Substitutions in a minibinder against AlpA

The target is the putative DNA-binding transcriptional regulator AlpA from Streptosporangiaceae.

Target sequence: MAADDRLMLMPEIAEYTRRPESTLRYLRHRGGPDAPPLWKQGRRLVAWQSEIDTWLDRLRAADRRASG

Starting binder sequence: SSAAAIAKLKEELLASLEKNFDKKYKKAMKAYRAENGGAAAEEEEDEDGADDDDIDDDNYPPSIKKLFKRFGKQWDLIMSLQ

Modelled complex:
Amino acid sequence: MAADDRLMLMPEIAEYTRRPESTLRYLRHRGGPDAPPLWKQGRRLVAWQSEIDTWLDRLRAADRRASG
Amino acid sequence: SSAAAIAKLKEELLASLEKNFDKKYKKAMKAYRAENGGAAAEEEEDEDGADDDDIDDDNYPPSIKKLFKRFGKQWDLIMSLQ
């Protein structure tokens, strides 16, 4: 089993990150360094929980450095 | 302090912007799916509600692309407040 990780679907990702699905899709569409780590499994956008955690950490670090 | 007040204002404005954008996005996407005979036309519940992901950067309808452009401009404007 994928012991330390969980594959999340878009509704779960939105709930987990506390961001609307629309915002997540926008960031993916816009691209760049702040894009969430979404990828297609068949017809569905998914992400590994560990990759979402890394993405959130990256955003927090960038916010503290750039906003300062 | 004014820096803290500005940061709080930005947070409140972004939350409002995201909420309004999410509402408009869902409405536009629902209309697109109904028009194009996608999964929503099947009247199957929940299981397919999250699965309209054949749409990507090259496939977003013009109405969604306009919403994305407008949202991005509003987002950038808010983040530029001093």

All structures and outcomes described here are computed predictions, and none comes from an experiment.

The first design carries D52L and S63A, and predicted binding is about the same. In the binder's loop, Asp52 only grazes target Arg25 and Arg43, and leucine finds no lasting contact. Position 63, in the second helix, engages the target as neither serine nor alanine. Although binder Glu18 gains a hydrogen bond to target Thr23, the starting sequence remains the current lead.

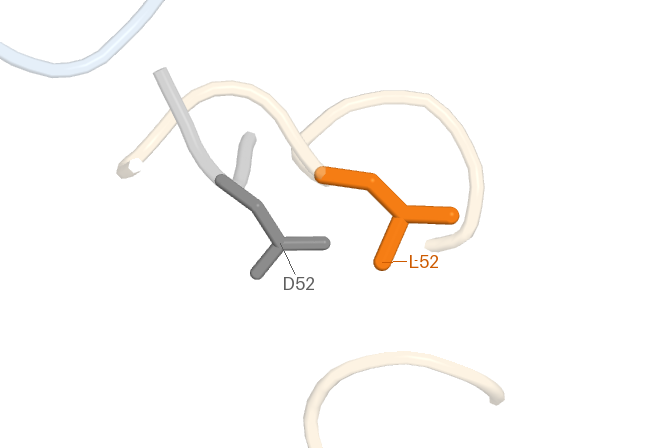
D52L, with the old side chain gray and the new one orange; target residues, blue in the close-ups, are too distant to appear here. Only one of the repeated predictions is pictured each time, with dashes for its possible hydrogen bonds; the text follows the consensus of the predictions, so the two can differ.

D53H with F68L gives a predicted loss. Phe68, in the binder's second helix, lies against target Arg25, Tyr26 and His29, whereas leucine reaches only Tyr26. In the loop, histidine at 53 trades a faint contact with target Arg43 for packing against Arg44. Losing the broad aromatic face is a plausible cause, though the two substitutions are not separated.

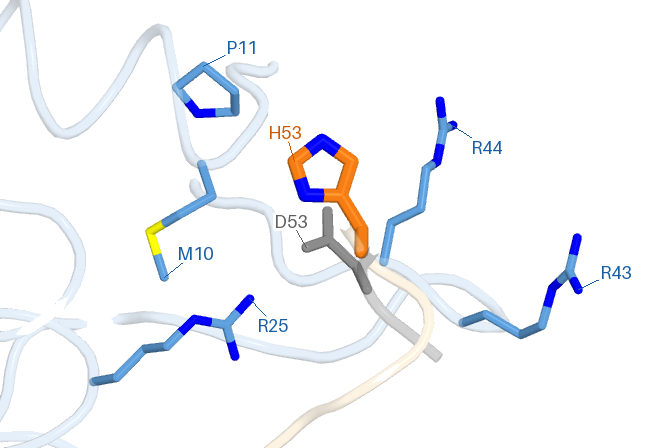
D53H near target Arg25, Arg43 and Arg44, with the old binder laid onto the new pose.

With D54W and Y60E, both in the loop, predicted binding is weaker. Binder Asp54 rests against target Arg43 and forms a salt bridge with it, while the uncharged tryptophan only brushes that arginine. Binder Tyr60 lightly touches target Arg25 and His29, and glutamate keeps just the touch on His29. Either the lost charge pair or the lost ring could be responsible.

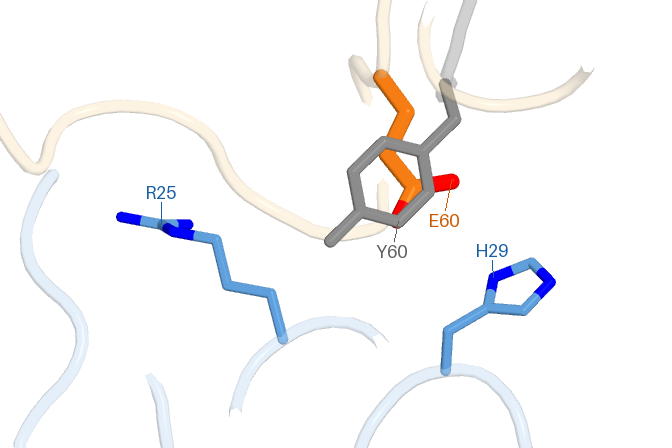
Y60E beside target Arg25 and His29.

The next design places F68P and G72Y in the second helix, and the predicted loss is large. No reliable pose emerges, so the new contacts are unknown. Proline removes the ring that covers target Arg25, Tyr26 and His29, and it tends to break helices. Tyrosine may also crowd the spot where binder Gly72 just meets target Tyr26.

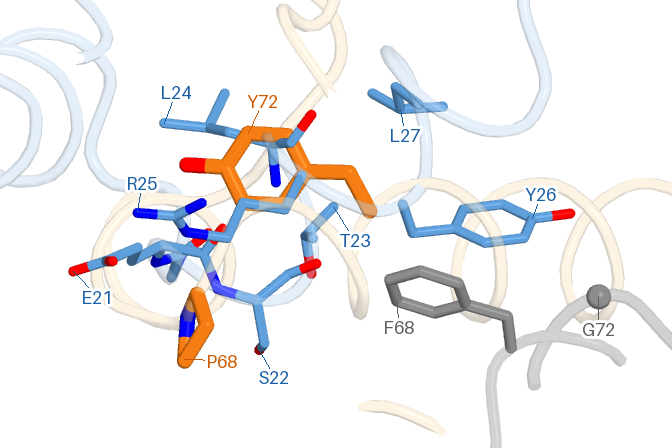
F68P and G72Y laid onto the earlier pose, with target residues Pro20 through Leu27.

E47R and D54K together leave predicted binding essentially unchanged. Both reverse a charge in the binder's loop. Lys54 gives up the salt bridge and packing with target Arg43, while Arg47 grazes that residue from a position that had no stable contact. The Asp54 bridge therefore seems dispensable, and its removal alone is unlikely to explain the loss with D54W and Y60E.

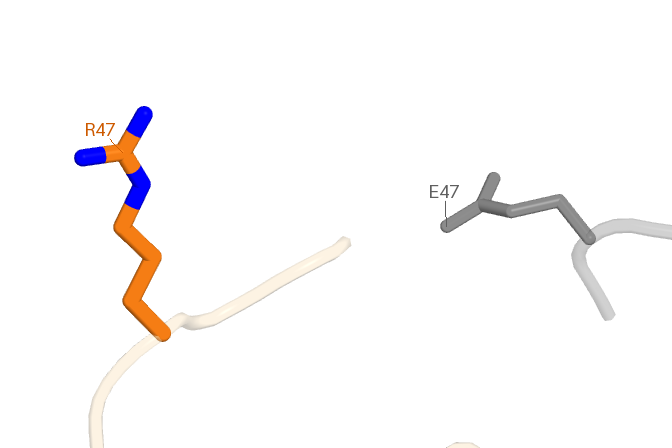
E47R, with the old binder laid onto the new pose and no target residue near enough to draw.

Combining K65L and F71M in the second helix brings a predicted gain. Binder Lys65 has no stable contact, and leucine there lightly touches target His29. Methionine at 71 packs against target Tyr26, as phenylalanine does. Its flexible chain may fit the ring more closely, or the leucine may add useful nonpolar surface, but the contacts do not settle which. This design becomes the current lead.

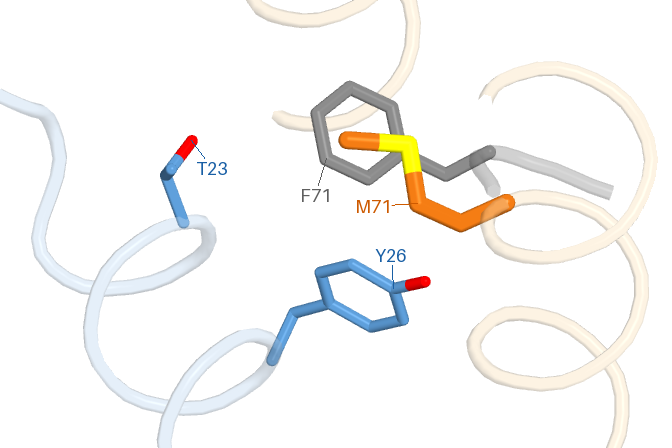
F71M beside target Thr23 and Tyr26.

When D22L is paired with F68T, predicted binding is much weaker, and the binder cannot be placed with confidence. In the current lead, Asp22 of the first helix sits against target Pro20 and hydrogen bonds to target Ser22, a bond that a leucine side chain cannot make. Threonine is probably too small to replace binder Phe68 across target Arg25, Tyr26 and His29. Both helices may thus lose an anchor at once.

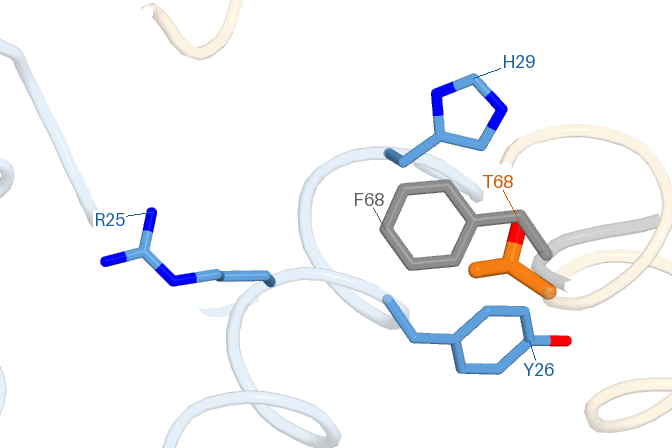
F68T with target Arg25, Tyr26 and His29.

The loop substitutions D56G and Y60K make little difference to predicted binding. Glycine removes the salt bridge from binder Asp56 to target Lys40. Lysine at 60 lies against target His29, where tyrosine only skims target Arg25. The binder shifts, its Asp54 pairing with target Arg28 and its Asp22 packing against target Ser22, which may compensate. Neither substitution is kept.

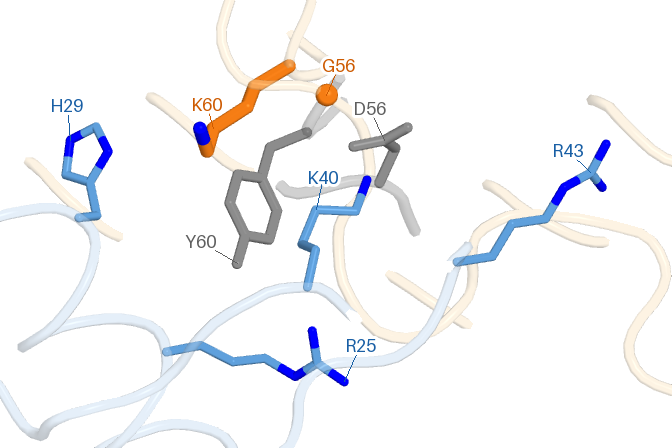
Y60K and D56G with target Arg25, His29, Lys40 and Arg43.

A design with F21Y and D56E shows neither a predicted gain nor a loss, and is set aside. Binder Phe21, in the first helix, packs against target Ser22 and Tyr26, but tyrosine only grazes Ser22. Glutamate at 56 reduces the salt bridge with target Lys40 to a passing contact. Binder Asp22 meanwhile adds packing and backbone-mediated hydrogen bonds with target Ser22, perhaps offsetting these changes.

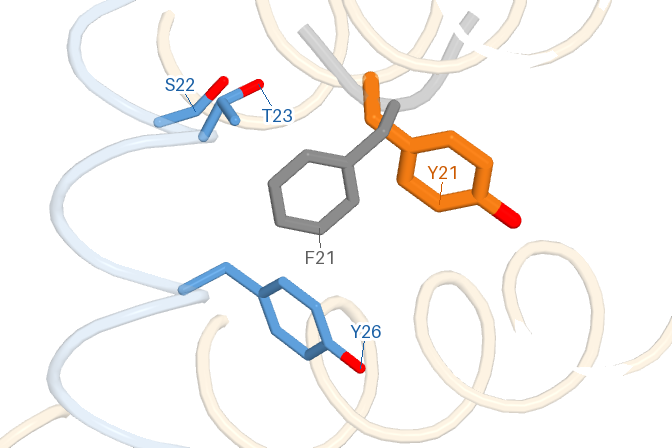
F21Y beside target Ser22, Thr23 and Tyr26.

Y25F, together with the reversion M71F, leaves predicted binding level with the current lead. In the first helix, binder Tyr25 packs against target Ser22, and phenylalanine reaches target Arg25 as well. Position 71 stays on target Tyr26, and binder Trp75 gains packing against target Thr23. The added contacts bring no net benefit, and the pair is not adopted.

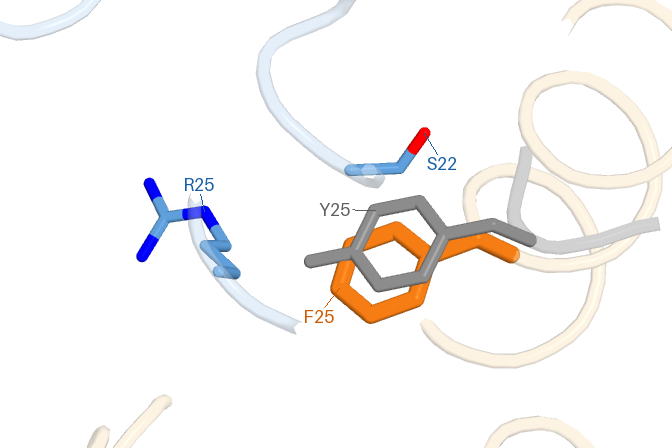
Y25F with target Ser22 and Arg25.

With Y25F alone, predicted binding is stronger. Binder Phe25 again spans target Ser22 and Arg25, and binder Tyr60 and Leu65 now settle against target His29. Removing the hydroxyl may let the ring lie more comfortably along the arginine. This design differs from the previous one only at position 71, so methionine appears preferable to phenylalanine there. Y25F joins K65L and F71M in the current lead.

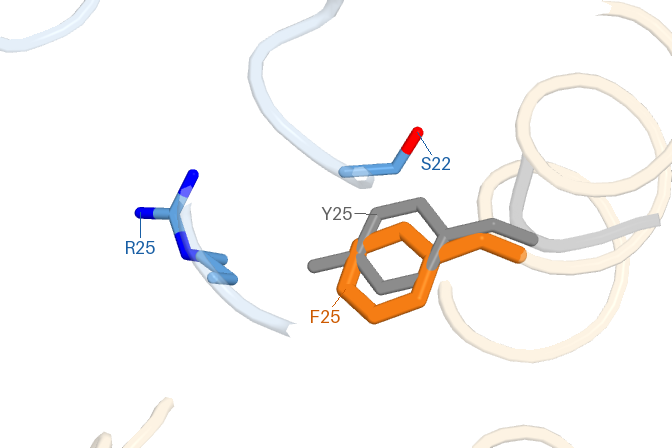
Y25F as a single substitution, beside target Ser22 and Arg25.

D58S and Y60Q produce a large predicted loss. In the current lead's loop, Asp58 forms salt bridges with target Arg28 and Lys40, and Tyr60 rests on target His29. Neither replacement holds a contact. The binder moves, and its Asp57 loses a salt bridge to target Arg25, a backbone hydrogen bond to Arg28 and packing against Leu45. Since Y60K was tolerated in an earlier pair, Asp58 is the likelier anchor, though it is not tested alone.

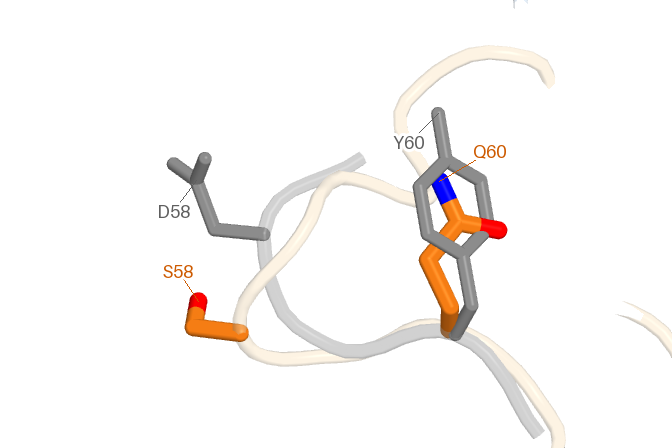
D58S and Y60Q, with the old binder laid onto the new pose and no target residue within drawing range.

Placing E18P and D22S in the first helix makes predicted binding far weaker. Binder Glu18 pairs with target Arg19 and packs against Pro20 and Thr23, while proline merely brushes Thr23. Serine at binder position 22 loses aspartate's packing against target Pro20 and its hydrogen bond to target Ser22. The pose changes, and binder Leu65 no longer packs against target His29. Helix distortion by proline may compound the lost contacts.

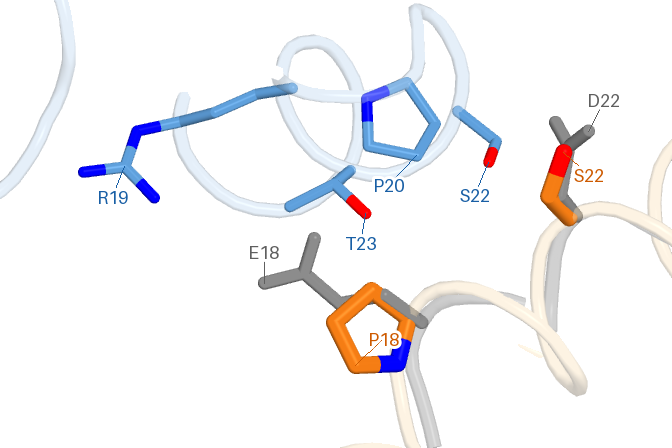
E18P and D22S with target Arg19, Pro20, Ser22 and Thr23.

For D53E with W75H, predicted binding holds about steady. Binder Asp53 packs against target Arg43 and makes a backbone hydrogen bond to it, whereas glutamate lies against target Arg44. In the second helix, Trp75 covers target Tyr26 and Leu27, and histidine only skims target Arg30. The contacts do not explain why losing the large ring costs so little. The current lead stands.

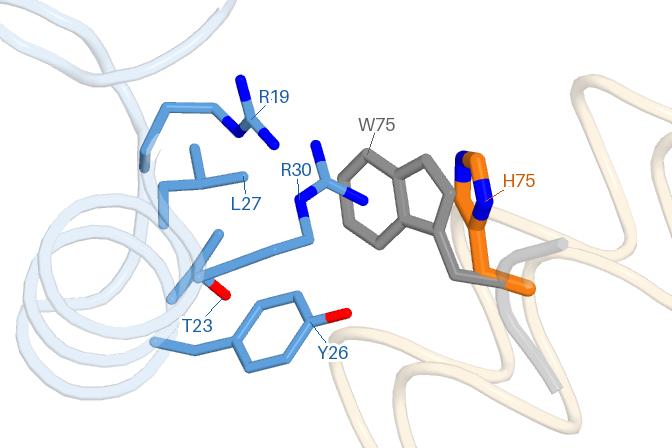
W75H among target Arg19, Thr23, Tyr26, Leu27 and Arg30.

The single substitution D53Y yields a predicted loss. Tyrosine keeps neither of aspartate's contacts with target Arg43. The effect spreads: binder Asp57 loses its backbone hydrogen bond to target Arg28, and binder Tyr60 and Leu65 lose their packing against target His29. An acidic residue seems to suit this arginine-rich neighborhood, consistent with the tolerated glutamate and with the loss in the design containing histidine.

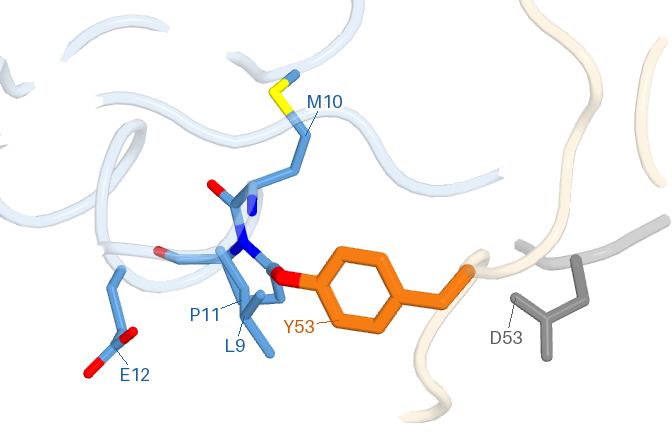
D53Y near target Leu9, Met10, Pro11 and Glu12, with the old binder laid onto the new pose.

Introducing E18S and M29H into the first helix makes predicted binding stronger. Binder Ser18 keeps the packing against target Pro20 and Thr23, and exchanges the salt bridge with Arg19 for a hydrogen bond to Thr23. Binder position 29 has no lasting contact before or after. Elsewhere, binder Ala3 meets target Ser67, while binder Tyr60 and Leu65 stop packing against target His29. The short polar serine may suit this site, but its effect is not isolated. Both substitutions pass into the current lead.

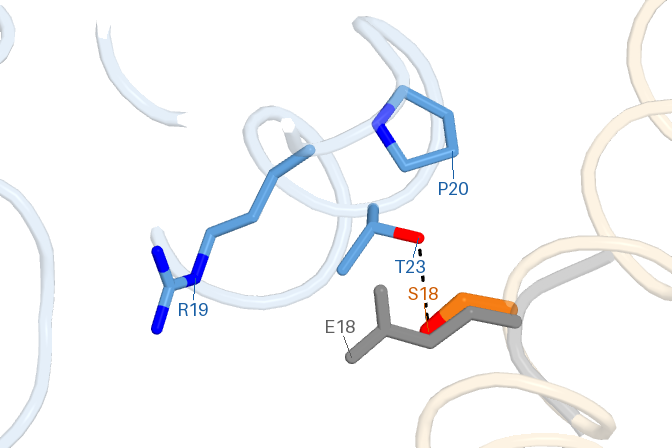
E18S beside target Arg19, Pro20 and Thr23.

F25R with D52N leads to a large predicted loss, with no dependable pose. Binder Phe25 lies against target Ser22 and Arg25, so arginine in its place would bring two positive charges together. Binder Asp52 hydrogen bonds to target Arg43 through its backbone, which asparagine could also do. Chemistry therefore points toward position 25, though only by inference.

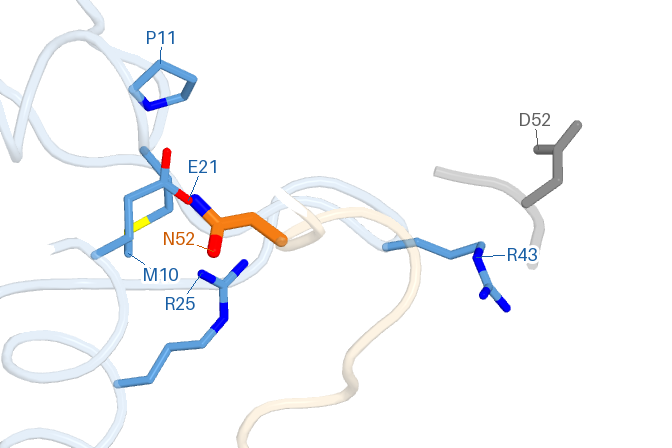
D52N laid onto the earlier pose, near target Glu21, Arg25 and Arg43.

The design bearing D52I and D76N is on a par with the current lead in predicted binding. Isoleucine exchanges the backbone hydrogen bond to target Arg43 for packing against target Arg25, which binder Phe25 in turn loses. Asparagine at 76, in the second helix, drops a salt bridge to target Arg30. Position 52 apparently need not be acidic. Neither substitution is carried forward.

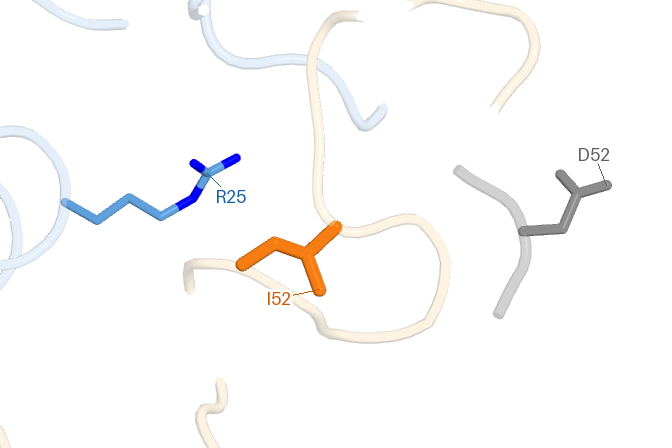
D52I beside target Arg25, with the old binder laid onto the new pose.

D76N by itself causes no appreciable change in predicted binding and is not retained. The salt bridge from binder Asp76 to target Arg30 disappears, and asparagine makes no stable contact in its place. This bridge seems to contribute little, as often happens when water competes for a charge pair.

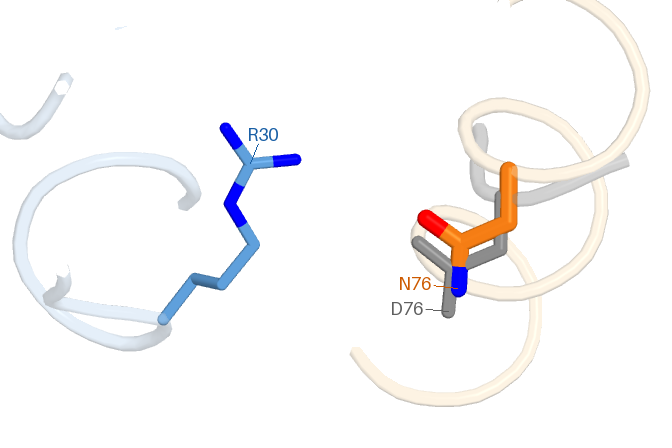
D76N with target Arg30.

The best design overall carries E18S, Y25F, M29H, K65L and F71M. Its predicted binding is much stronger than that of the starting binder, and its interface is modelled with confidence.

Final binder sequence: SSAAAIAKLKEELLASLSKNFDKKFKKAHKAYRAENGGAAAEEEEDEDGADDDDIDDDNYPPSILKLFKRMGKQWDLIMSLQ

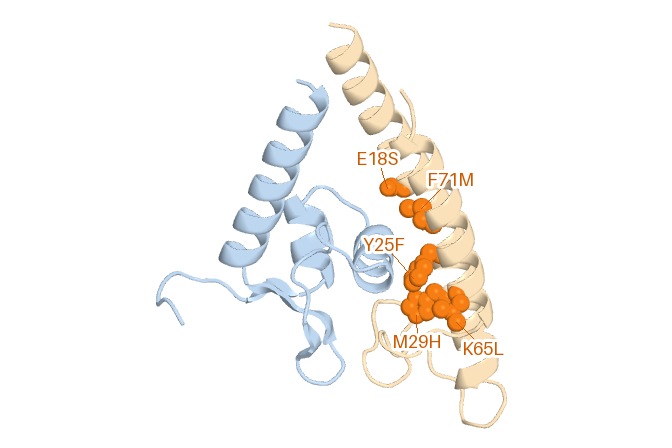
The whole final complex, with the target pale blue, the binder pale orange and the side chains that differ from the start as orange spheres.

Against this target, the predictions favor two helices that pack around target Pro20 to His29, joined by an acidic loop. On the binder's first helix, they favor phenylalanine at 25 against target Ser22 and Arg25, and hydrogen-bonding side chains at 18 and 22: serine, which arrives together with M29H, for target Thr23, and aspartate for target Ser22. Binder position 21 holds an aromatic ring, with tyrosine tolerated in one pair. On the second helix, the preferred arrangement has Phe68 across target Arg25, Tyr26 and His29, and Met71 against target Tyr26. Binder Trp75 and Asp76 also make contacts but appear replaceable.

In the loop, the predictions favor an acidic residue at 53 and aspartates at 57 and 58, the latter two pairing with target Arg25, Arg28 and Lys40. The charges at binder positions 52, 54 and 56 seem to matter less, so a salt bridge in a model is not proof of importance. Tyrosine at 53 is disfavored on its own evidence. Paired substitutions also argue against proline in either helix, a smaller nonaromatic residue at 68, a positive charge at 25, and giving up the aspartate at 22 or 58.